# Reading a nanobody interface with the toxin YafQ

The target is a bacterial YafQ family toxin, the toxic partner in a type II toxin-antitoxin system. The site considered here spans two helical stretches near its N-terminus, the loop between them and neighboring strand residues.

Target sequence: MRRAKYTTRFSKDLKREGKSPNNKELELRLQPIIDLLCEDQELPPQLHDHALIGEFLGWRELHVKPDLLLIYKKVGEEWLELLRLGSHSEIFG

The binder is a nanobody (VHH) of 115 residues, with three binding loops called CDR1, CDR2 and CDR3.

Starting sequence: QLQLVESGGGLVQAGGSMRLSCAASRNILLAEMGWHRQAPGKQRELVAKIFLIDIDYADSVKGRFTISRDNTKNTVYLQMNSLKVEDTAVYYCAASYISTGEKYWGQGTQVTVSS

A model of the two together, with the target as the first chain:
Amino acid sequence: MRRAKYTTRFSKDLKREGKSPNNKELELRLQPIIDLLCEDQELPPQLHDHALIGEFLGWRELHVKPDLLLIYKKVGEEWLELLRLGSHSEIFG
Amino acid sequence: QLQLVESGGGLVQAGGSMRLSCAASRNILLAEMGWHRQAPGKQRELVAKIFLIDIDYADSVKGRFTISRDNTKNTVYLQMNSLKVEDTAVYYCAASYISTGEKYWGQGTQVTVSS
């Protein structure tokens, strides 16, 4: 089972998104996804999990909800790195 | 509903060390976790808090106390070194989530520092 770790950027992203009225109970929605990732379990197809390409090679993206993205990567077999949380425009804009 | 259970309190001589544990009934990765204390006749005060990589301490405990967490065990710790009589209090574990604003408290564990 992987251990989760996070960046300063992810911490800021979570604080911002958690205060949004559009993201009621964000932590309750997000935690089961992180658990599945740490356990290397199959993700629900509705999350549209996929690898990123180009300058983001090695990163993966999934949709916590339609315009709320979790950007992450798995490192070896021991780590899950949480990189970003936000809308497309927040992360890529 | 999140439940928090503190353990590790007791009687200790001044200058000694003690470690408190707080076991959570659910995953606490995304929660702000903290320790508060309340001495007799005083208001409850923040001792230490941890949220992801961010850690803060009350000035009165900096350099003596260390908060840490083990997310695989859903447990938060408070290592207390160089204890003083004024550290005597009931210590409470607390958890909060940004998106709900709800705060959860344990029932507390007594720490008594004798001279």

All structures and outcomes here come from a computer model's assessment of the interface, and none has been measured in a laboratory. Residues are numbered sequentially along each chain, not by an antibody scheme. Each variant is compared with the parent sequence, meaning the best design up to that point.

## 1. Alanine in place of Phe51

Predicted affinity decreases with alanine in place of Phe51 in CDR2. The phenylalanine ring rests against the target's Leu14 and Lys15, whereas the variant cannot be placed reliably on the target. A methyl group probably leaves too much of this helical surface uncovered, and Phe51 stays.

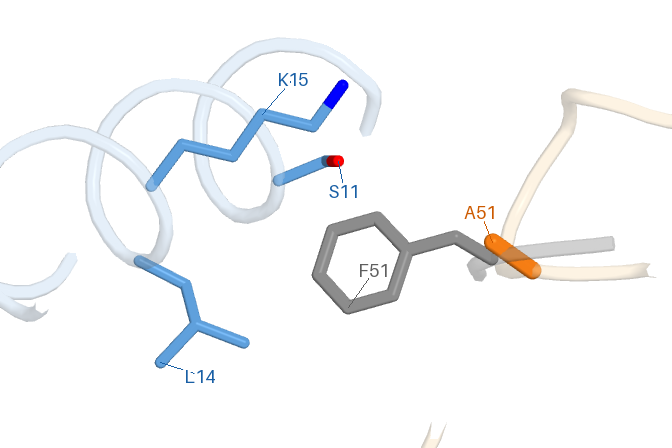
Alanine (orange) in place of the binder's Phe51 (gray), with target residues Ser11, Leu14 and Lys15 in blue. These views use one predicted model apiece and draw its polar contacts as dashes; some don't hold up in repeat predictions, and the text doesn't count them.

## 2. Threonine in place of Ile53

Threonine in place of Ile53, also in CDR2, leaves predicted affinity about the same. Isoleucine touches the target's Tyr6 and Thr8, while the smaller, more polar threonine keeps only Tyr6. The Thr8 contact therefore seems to contribute little. With no clear gain, the parent sequence is retained.

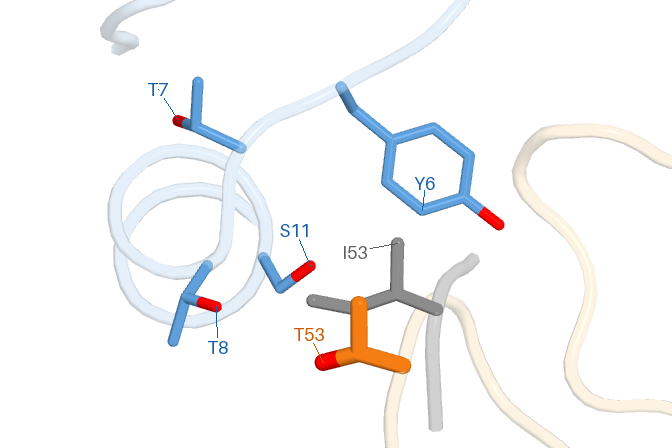
Threonine in place of Ile53, beside the target's Tyr6, Thr7, Thr8 and Ser11.

## 3. Tryptophan in place of Leu52

With tryptophan in place of Leu52, predicted affinity decreases. This CDR2 leucine lies against the target's Tyr6 and Ser11, and the model finds no dependable binding arrangement for its replacement. Both side chains are hydrophobic, so the likely difficulty is the size and rigidity of the indole ring. Leucine is kept.

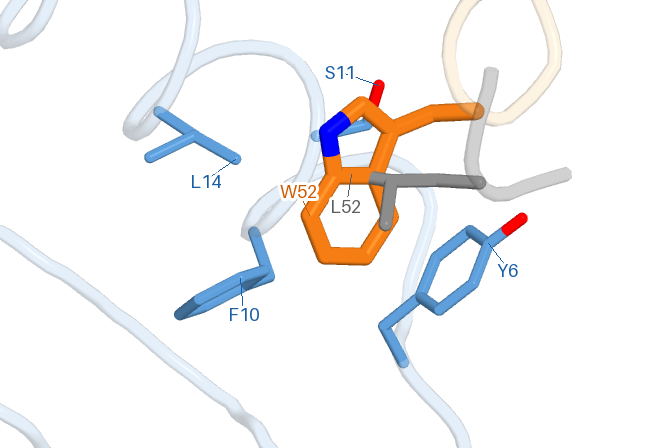
Tryptophan in place of Leu52, with the target's Tyr6, Phe10, Ser11 and Leu14.

## 4. Phenylalanine in place of Leu29

Phenylalanine in place of Leu29 in CDR1 increases predicted affinity greatly. Leucine contacts the target's Tyr6 and Ile34. Phenylalanine keeps both, reaches the target's Ala4 and Leu82 as well, and adds a backbone hydrogen bond to Tyr6.

The larger ring appears to fill a hydrophobic patch between strands and helix more completely, outweighing a lost contact between the binder's Phe51 and the target's Leu14. This variant becomes the parent sequence.

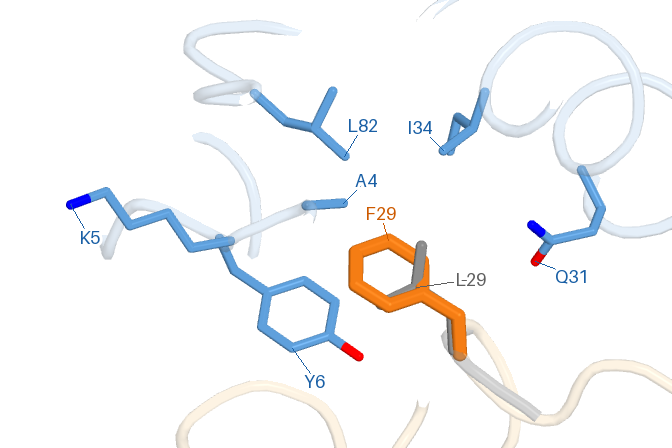
Phenylalanine in place of Leu29, among target residues including Ala4, Tyr6, Ile34 and Leu82.

## 5. Valine in place of Phe51

Putting valine in place of Phe51 decreases predicted affinity. In the current parent sequence, the ring still leans on the target's Lys15, which valine only grazes. Lysine offers a long hydrocarbon stem for packing, and a short, branched side chain probably cannot reach enough of it. The substitution is dropped.

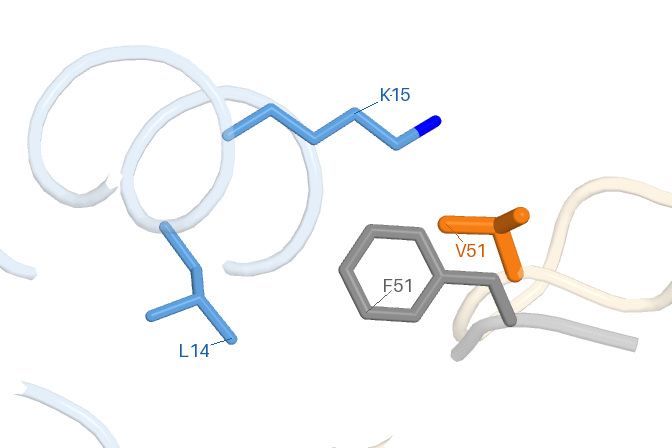
Valine in place of Phe51, near the target's Leu14 and Lys15.

## 6. Methionine in place of Phe51

Methionine in place of Phe51 brings a large decrease in predicted affinity. Packing against the target's Lys15 gives way to a faint contact with neighboring Leu14. Together with alanine and valine, this suggests that hydrophobicity alone is insufficient and that a flat, rigid ring matters. The contacts do not explain why the loss is so large. Phe51 remains.

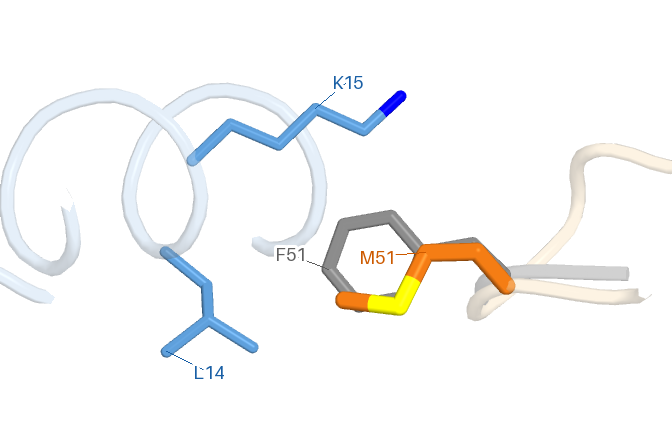
Methionine in place of Phe51, alongside the target's Leu14 and Lys15.

## 7. Isoleucine in place of both Leu30 and Ser99

With isoleucine in place of both Leu30 in CDR1 and Ser99 in CDR3, predicted affinity decreases sharply. The binder's Leu30 normally sits against the target's Glu27, Leu30, Gln31 and Ile34. Ser99 nestles against the target's Gly18, Glu25 and Leu26, hydrogen bonding to the backbone of the latter two and also to Glu27.

No trustworthy complex emerges for the variant. Losing the serine hydroxyl could be costly, as could the altered branching at position 30, but their effects cannot be separated. Neither substitution is kept.

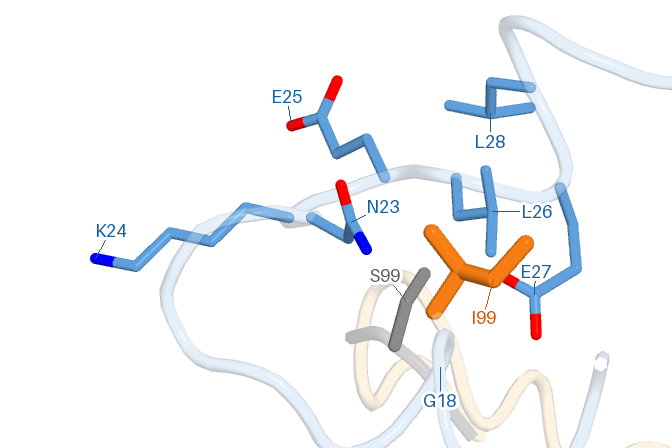
Isoleucine in place of Ser99, overlaid on the parent sequence's pose, with the target's Gly18 and Asn23 through Leu28.

## 8. Lysine in place of Leu52

Lysine in place of Leu52 decreases predicted affinity steeply. Leucine now contacts the target's Tyr6, Ser11 and Leu14, while the lysine variant has no well-defined position on the target. Burying a charge in this largely nonpolar spot is probably unfavorable. Given the tryptophan result too, the position seems to suit a medium-sized hydrophobic residue, and leucine stays.

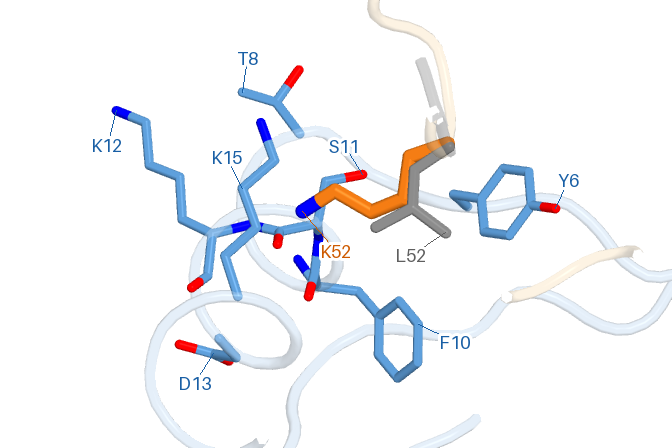
Lysine in place of Leu52, superimposed on the parent sequence's pose, with target residues including Tyr6, Ser11 and Lys15.

## 9. Leucine in place of Asn27

For leucine in place of Asn27 in CDR1, the decrease in predicted affinity is large. Asparagine touches only the target's Gln31, yet replacing it leaves the modelled complex uncertain. That modest contact hardly accounts for the result. The polar amide may suit its glutamine neighbor or help shape the loop, and it remains in the parent sequence.

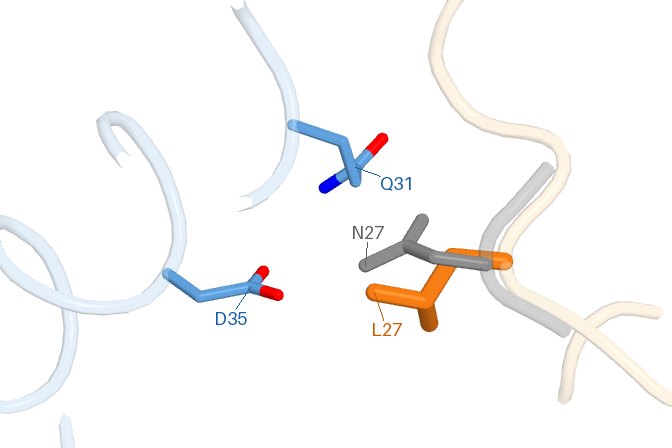
Leucine in place of Asn27, near the target's Gln31 and Asp35.

## 10. Tyrosine in place of Phe29

With tyrosine in place of Phe29, predicted affinity is essentially unchanged. The residue keeps its backbone hydrogen bond to the target's Tyr6 and its contact with Ile34. It trades packing against the target's Ala4, Tyr6 and Leu82 for Gln31 and Asp35, gaining a backbone hydrogen bond to Gln31 and a hydrogen bond to Asp35.

Nearby, the binder's Asn27 gains a backbone hydrogen bond to Gln31, and the binder's Leu30 reaches the target's Phe10 and Leu14. The new interactions seem only to offset the lost hydrophobic packing, so Phe29 is retained.

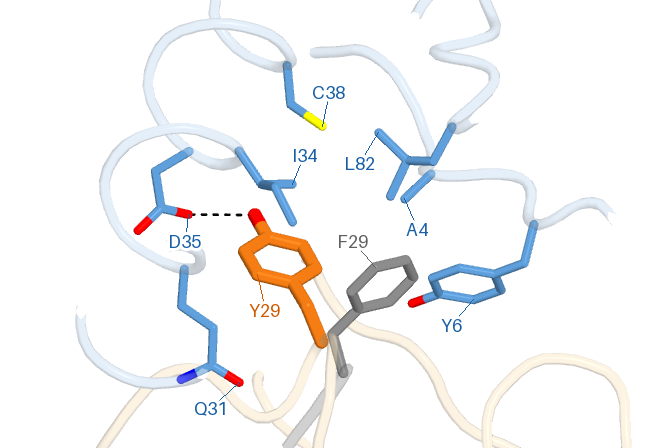
Tyrosine in place of Phe29, with target residues including Ala4, Tyr6, Gln31, Ile34, Asp35 and Leu82.

## 11. Tryptophan in place of Asp54

Tryptophan in place of Asp54 in CDR2 increases predicted affinity. Aspartate forms a salt bridge with the target's Lys15, whereas tryptophan lies across Ser11, Lys12 and Lys15 of that helix. The binder's Leu30 also picks up the target's Phe10.

Surface salt bridges often contribute little because water competes for both charges, so a broad ring covering the lysine stems may be worth more. Trp54 joins Phe29 in the parent sequence.

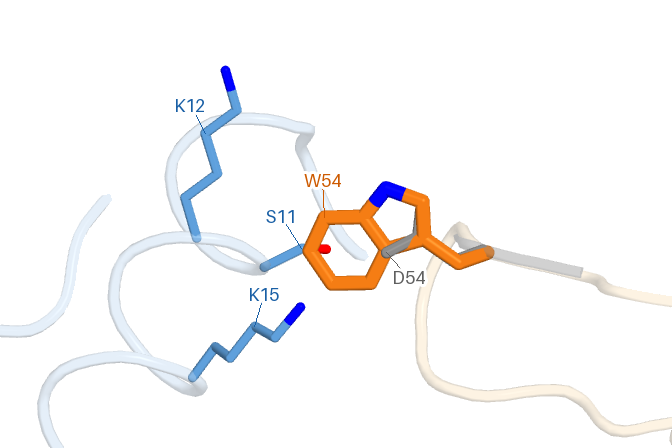
Tryptophan in place of Asp54, beside the target's Ser11, Lys12 and Lys15.

## 12. Threonine in place of Phe51, tryptophan in place of Ile98

Combining threonine in place of Phe51 with tryptophan in place of Ile98 decreases predicted affinity greatly. In the parent sequence, both residues meet the target's Lys15. Ile98, in CDR3, also contacts the target's Gly18 and Lys19 and makes a backbone hydrogen bond to Glu27.

The variant's contacts cannot be read with confidence. Earlier variants make the loss of Phe51 a plausible cause, although tryptophan might also crowd the helix. Both substitutions are set aside.

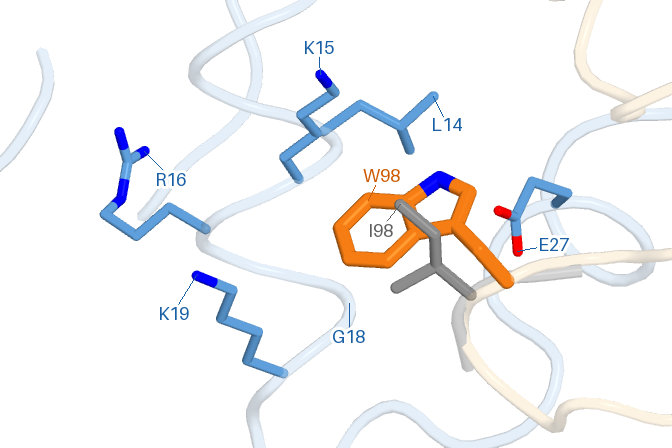
Tryptophan in place of Ile98, with target residues including Lys15, Gly18, Lys19 and Glu27.

## 13. Phenylalanine in place of both Arg26 and Tyr97

With phenylalanine in place of both Arg26 in CDR1 and Tyr97 in CDR3, predicted affinity increases. Binder position 26 has no consistent target contact before or after, and either ring at position 97 rests on the target's Glu27. The contacts thus leave the gain unexplained, and neither substitution can be credited alone. Both pass into the parent sequence.

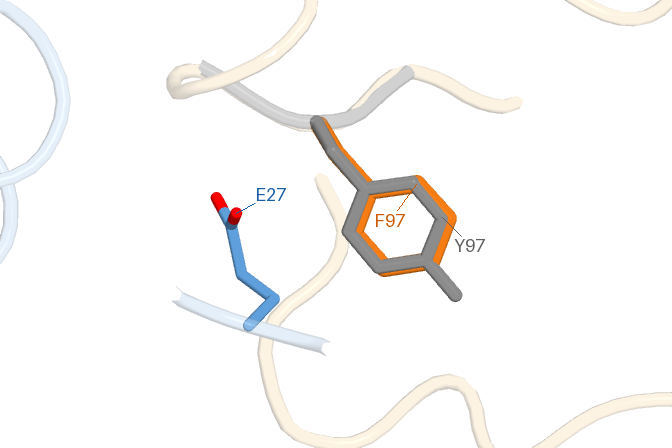
Phenylalanine in place of Tyr97, next to the target's Glu27.

## 14. Histidine in place of Leu30

Histidine in place of the binder's Leu30 causes a steep decrease in predicted affinity. Leucine fits against the target's Glu27, Leu30, Gln31 and Ile34, but the histidine variant yields no convincing complex. A polar, flat imidazole is probably a poor match for the aliphatic surface of this helix. The parent sequence stands.

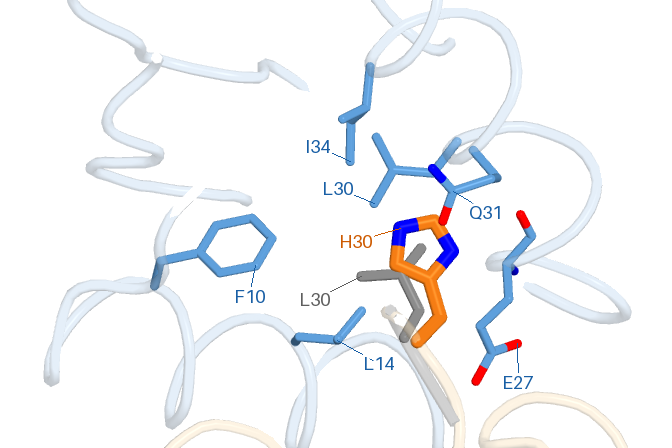
Histidine in place of the binder's Leu30, laid onto the parent sequence's pose, with target residues including Glu27, Leu30, Gln31 and Ile34.

## 15. Alanine in place of Asn27, asparagine in place of Phe97

This variant has alanine in place of Asn27 and asparagine in place of Phe97, and its predicted affinity decreases sharply. The original residues touch the target's Gln31 and Glu27, respectively, and without them the binder's placement is unresolved. Both replacements are smaller and may lose packing. The outcome echoes the earlier sensitivity of Asn27, but either substitution could be responsible, and neither is carried forward.

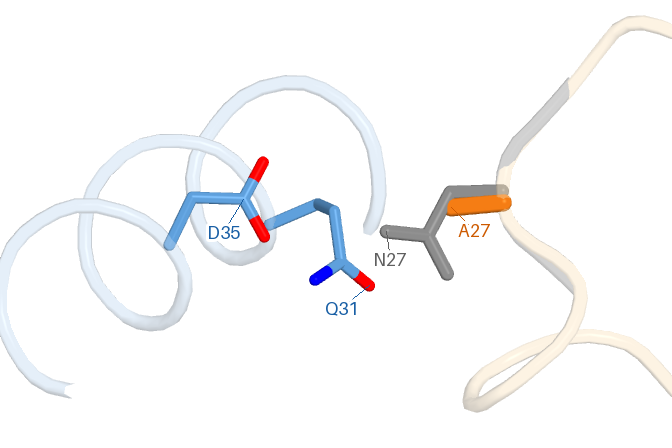
Alanine in place of Asn27, overlaid on the parent sequence's pose, with the target's Gln31 and Asp35.

## 16. Tryptophan in place of Leu30, arginine in place of Thr100

Tryptophan in place of the binder's Leu30, paired with arginine in place of Thr100 in CDR3, decreases predicted affinity greatly. Tryptophan keeps leucine's partners, adds the target's Phe10 and Leu14, and hydrogen bonds to Gln31. However, the binder's Asn27 loses the target's Gln31, and Phe29 loses the target's Ile34. Where threonine sat against the target's Glu25, arginine merely brushes Glu25 and Leu28.

The indole may displace its CDR1 neighbors, or arginine may fit poorly despite the nearby negative charge. Extra contacts at one residue need not improve the whole interface, and both substitutions are discarded.

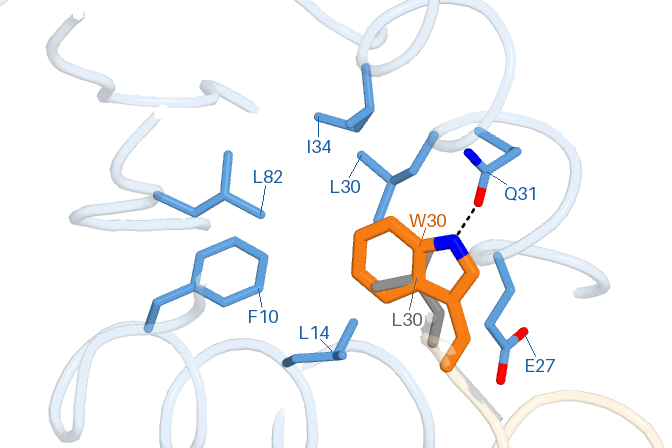
Tryptophan in place of the binder's Leu30, among target residues including Phe10, Leu14, Gln31 and Ile34.

## 17. Asparagine in place of Trp54

With asparagine in place of Trp54, predicted affinity decreases by a wide margin. Tryptophan covers the target's Ser11, Lys12 and Lys15, while the variant has no reliable modelled fit. Asparagine offers neither tryptophan's broad surface nor aspartate's charge, which plausibly explains the loss. Trp54 is kept.

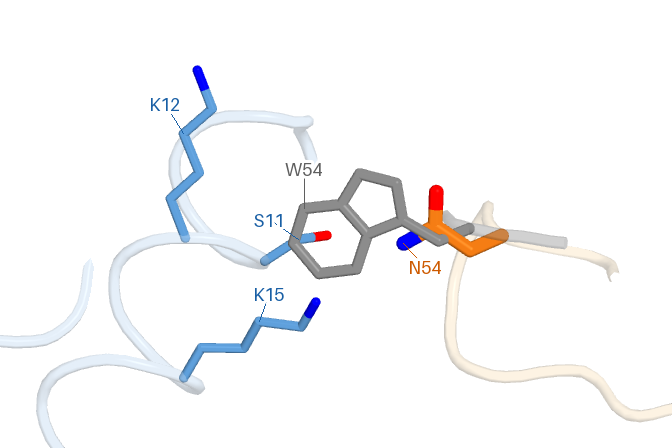
Asparagine in place of Trp54, with the target's Ser11, Lys12 and Lys15.

## The resulting design

The best design is variant 13, whose predicted affinity is far above that of the start. It carries phenylalanine in place of Arg26, Leu29 and Tyr97, and tryptophan in place of Asp54.

Final sequence: QLQLVESGGGLVQAGGSMRLSCAASFNIFLAEMGWHRQAPGKQRELVAKIFLIWIDYADSVKGRFTISRDNTKNTVYLQMNSLKVEDTAVYYCAASFISTGEKYWGQGTQVTVSS

Its interface is modelled with confidence and involves all three CDRs, plus a hydrogen bond from framework residue Arg69 to the target's Tyr6.

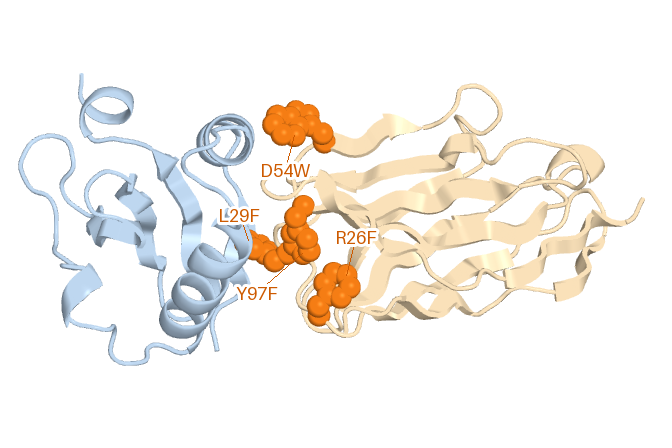
The whole final complex, with the target in pale blue, the binder in pale orange and side chains that differ from the start as orange spheres.

## What this target wants from a binder

The predictions favor aromatic rings at two binder positions: phenylalanine at 29, on the target's Ala4, Tyr6, Ile34 and Leu82, and tryptophan at 54, across the target's Ser11, Lys12 and Lys15. Tyrosine does about as well at 29. Leucine is preferred at binder positions 30 and 52, while 53 tolerates threonine. Phenylalanines at 26 and 97 are supported only as a pair.

The predictions also favor keeping the binder's Asn27 and Phe51, although Phe51 is not among the final design's steady contacts. In CDR3, Ile98, Ser99 and Thr100 hold the target's loop and adjoining helix ends, with the small serine supplying a network of hydrogen bonds. These three are replaced only alongside other residues, so their individual requirements are less certain.

The changes to avoid, by these predictions, are nonaromatic residues at binder position 51, a bulky ring or positive charge at 52, histidine at 30, leucine at 27 and a small neutral amide at 54.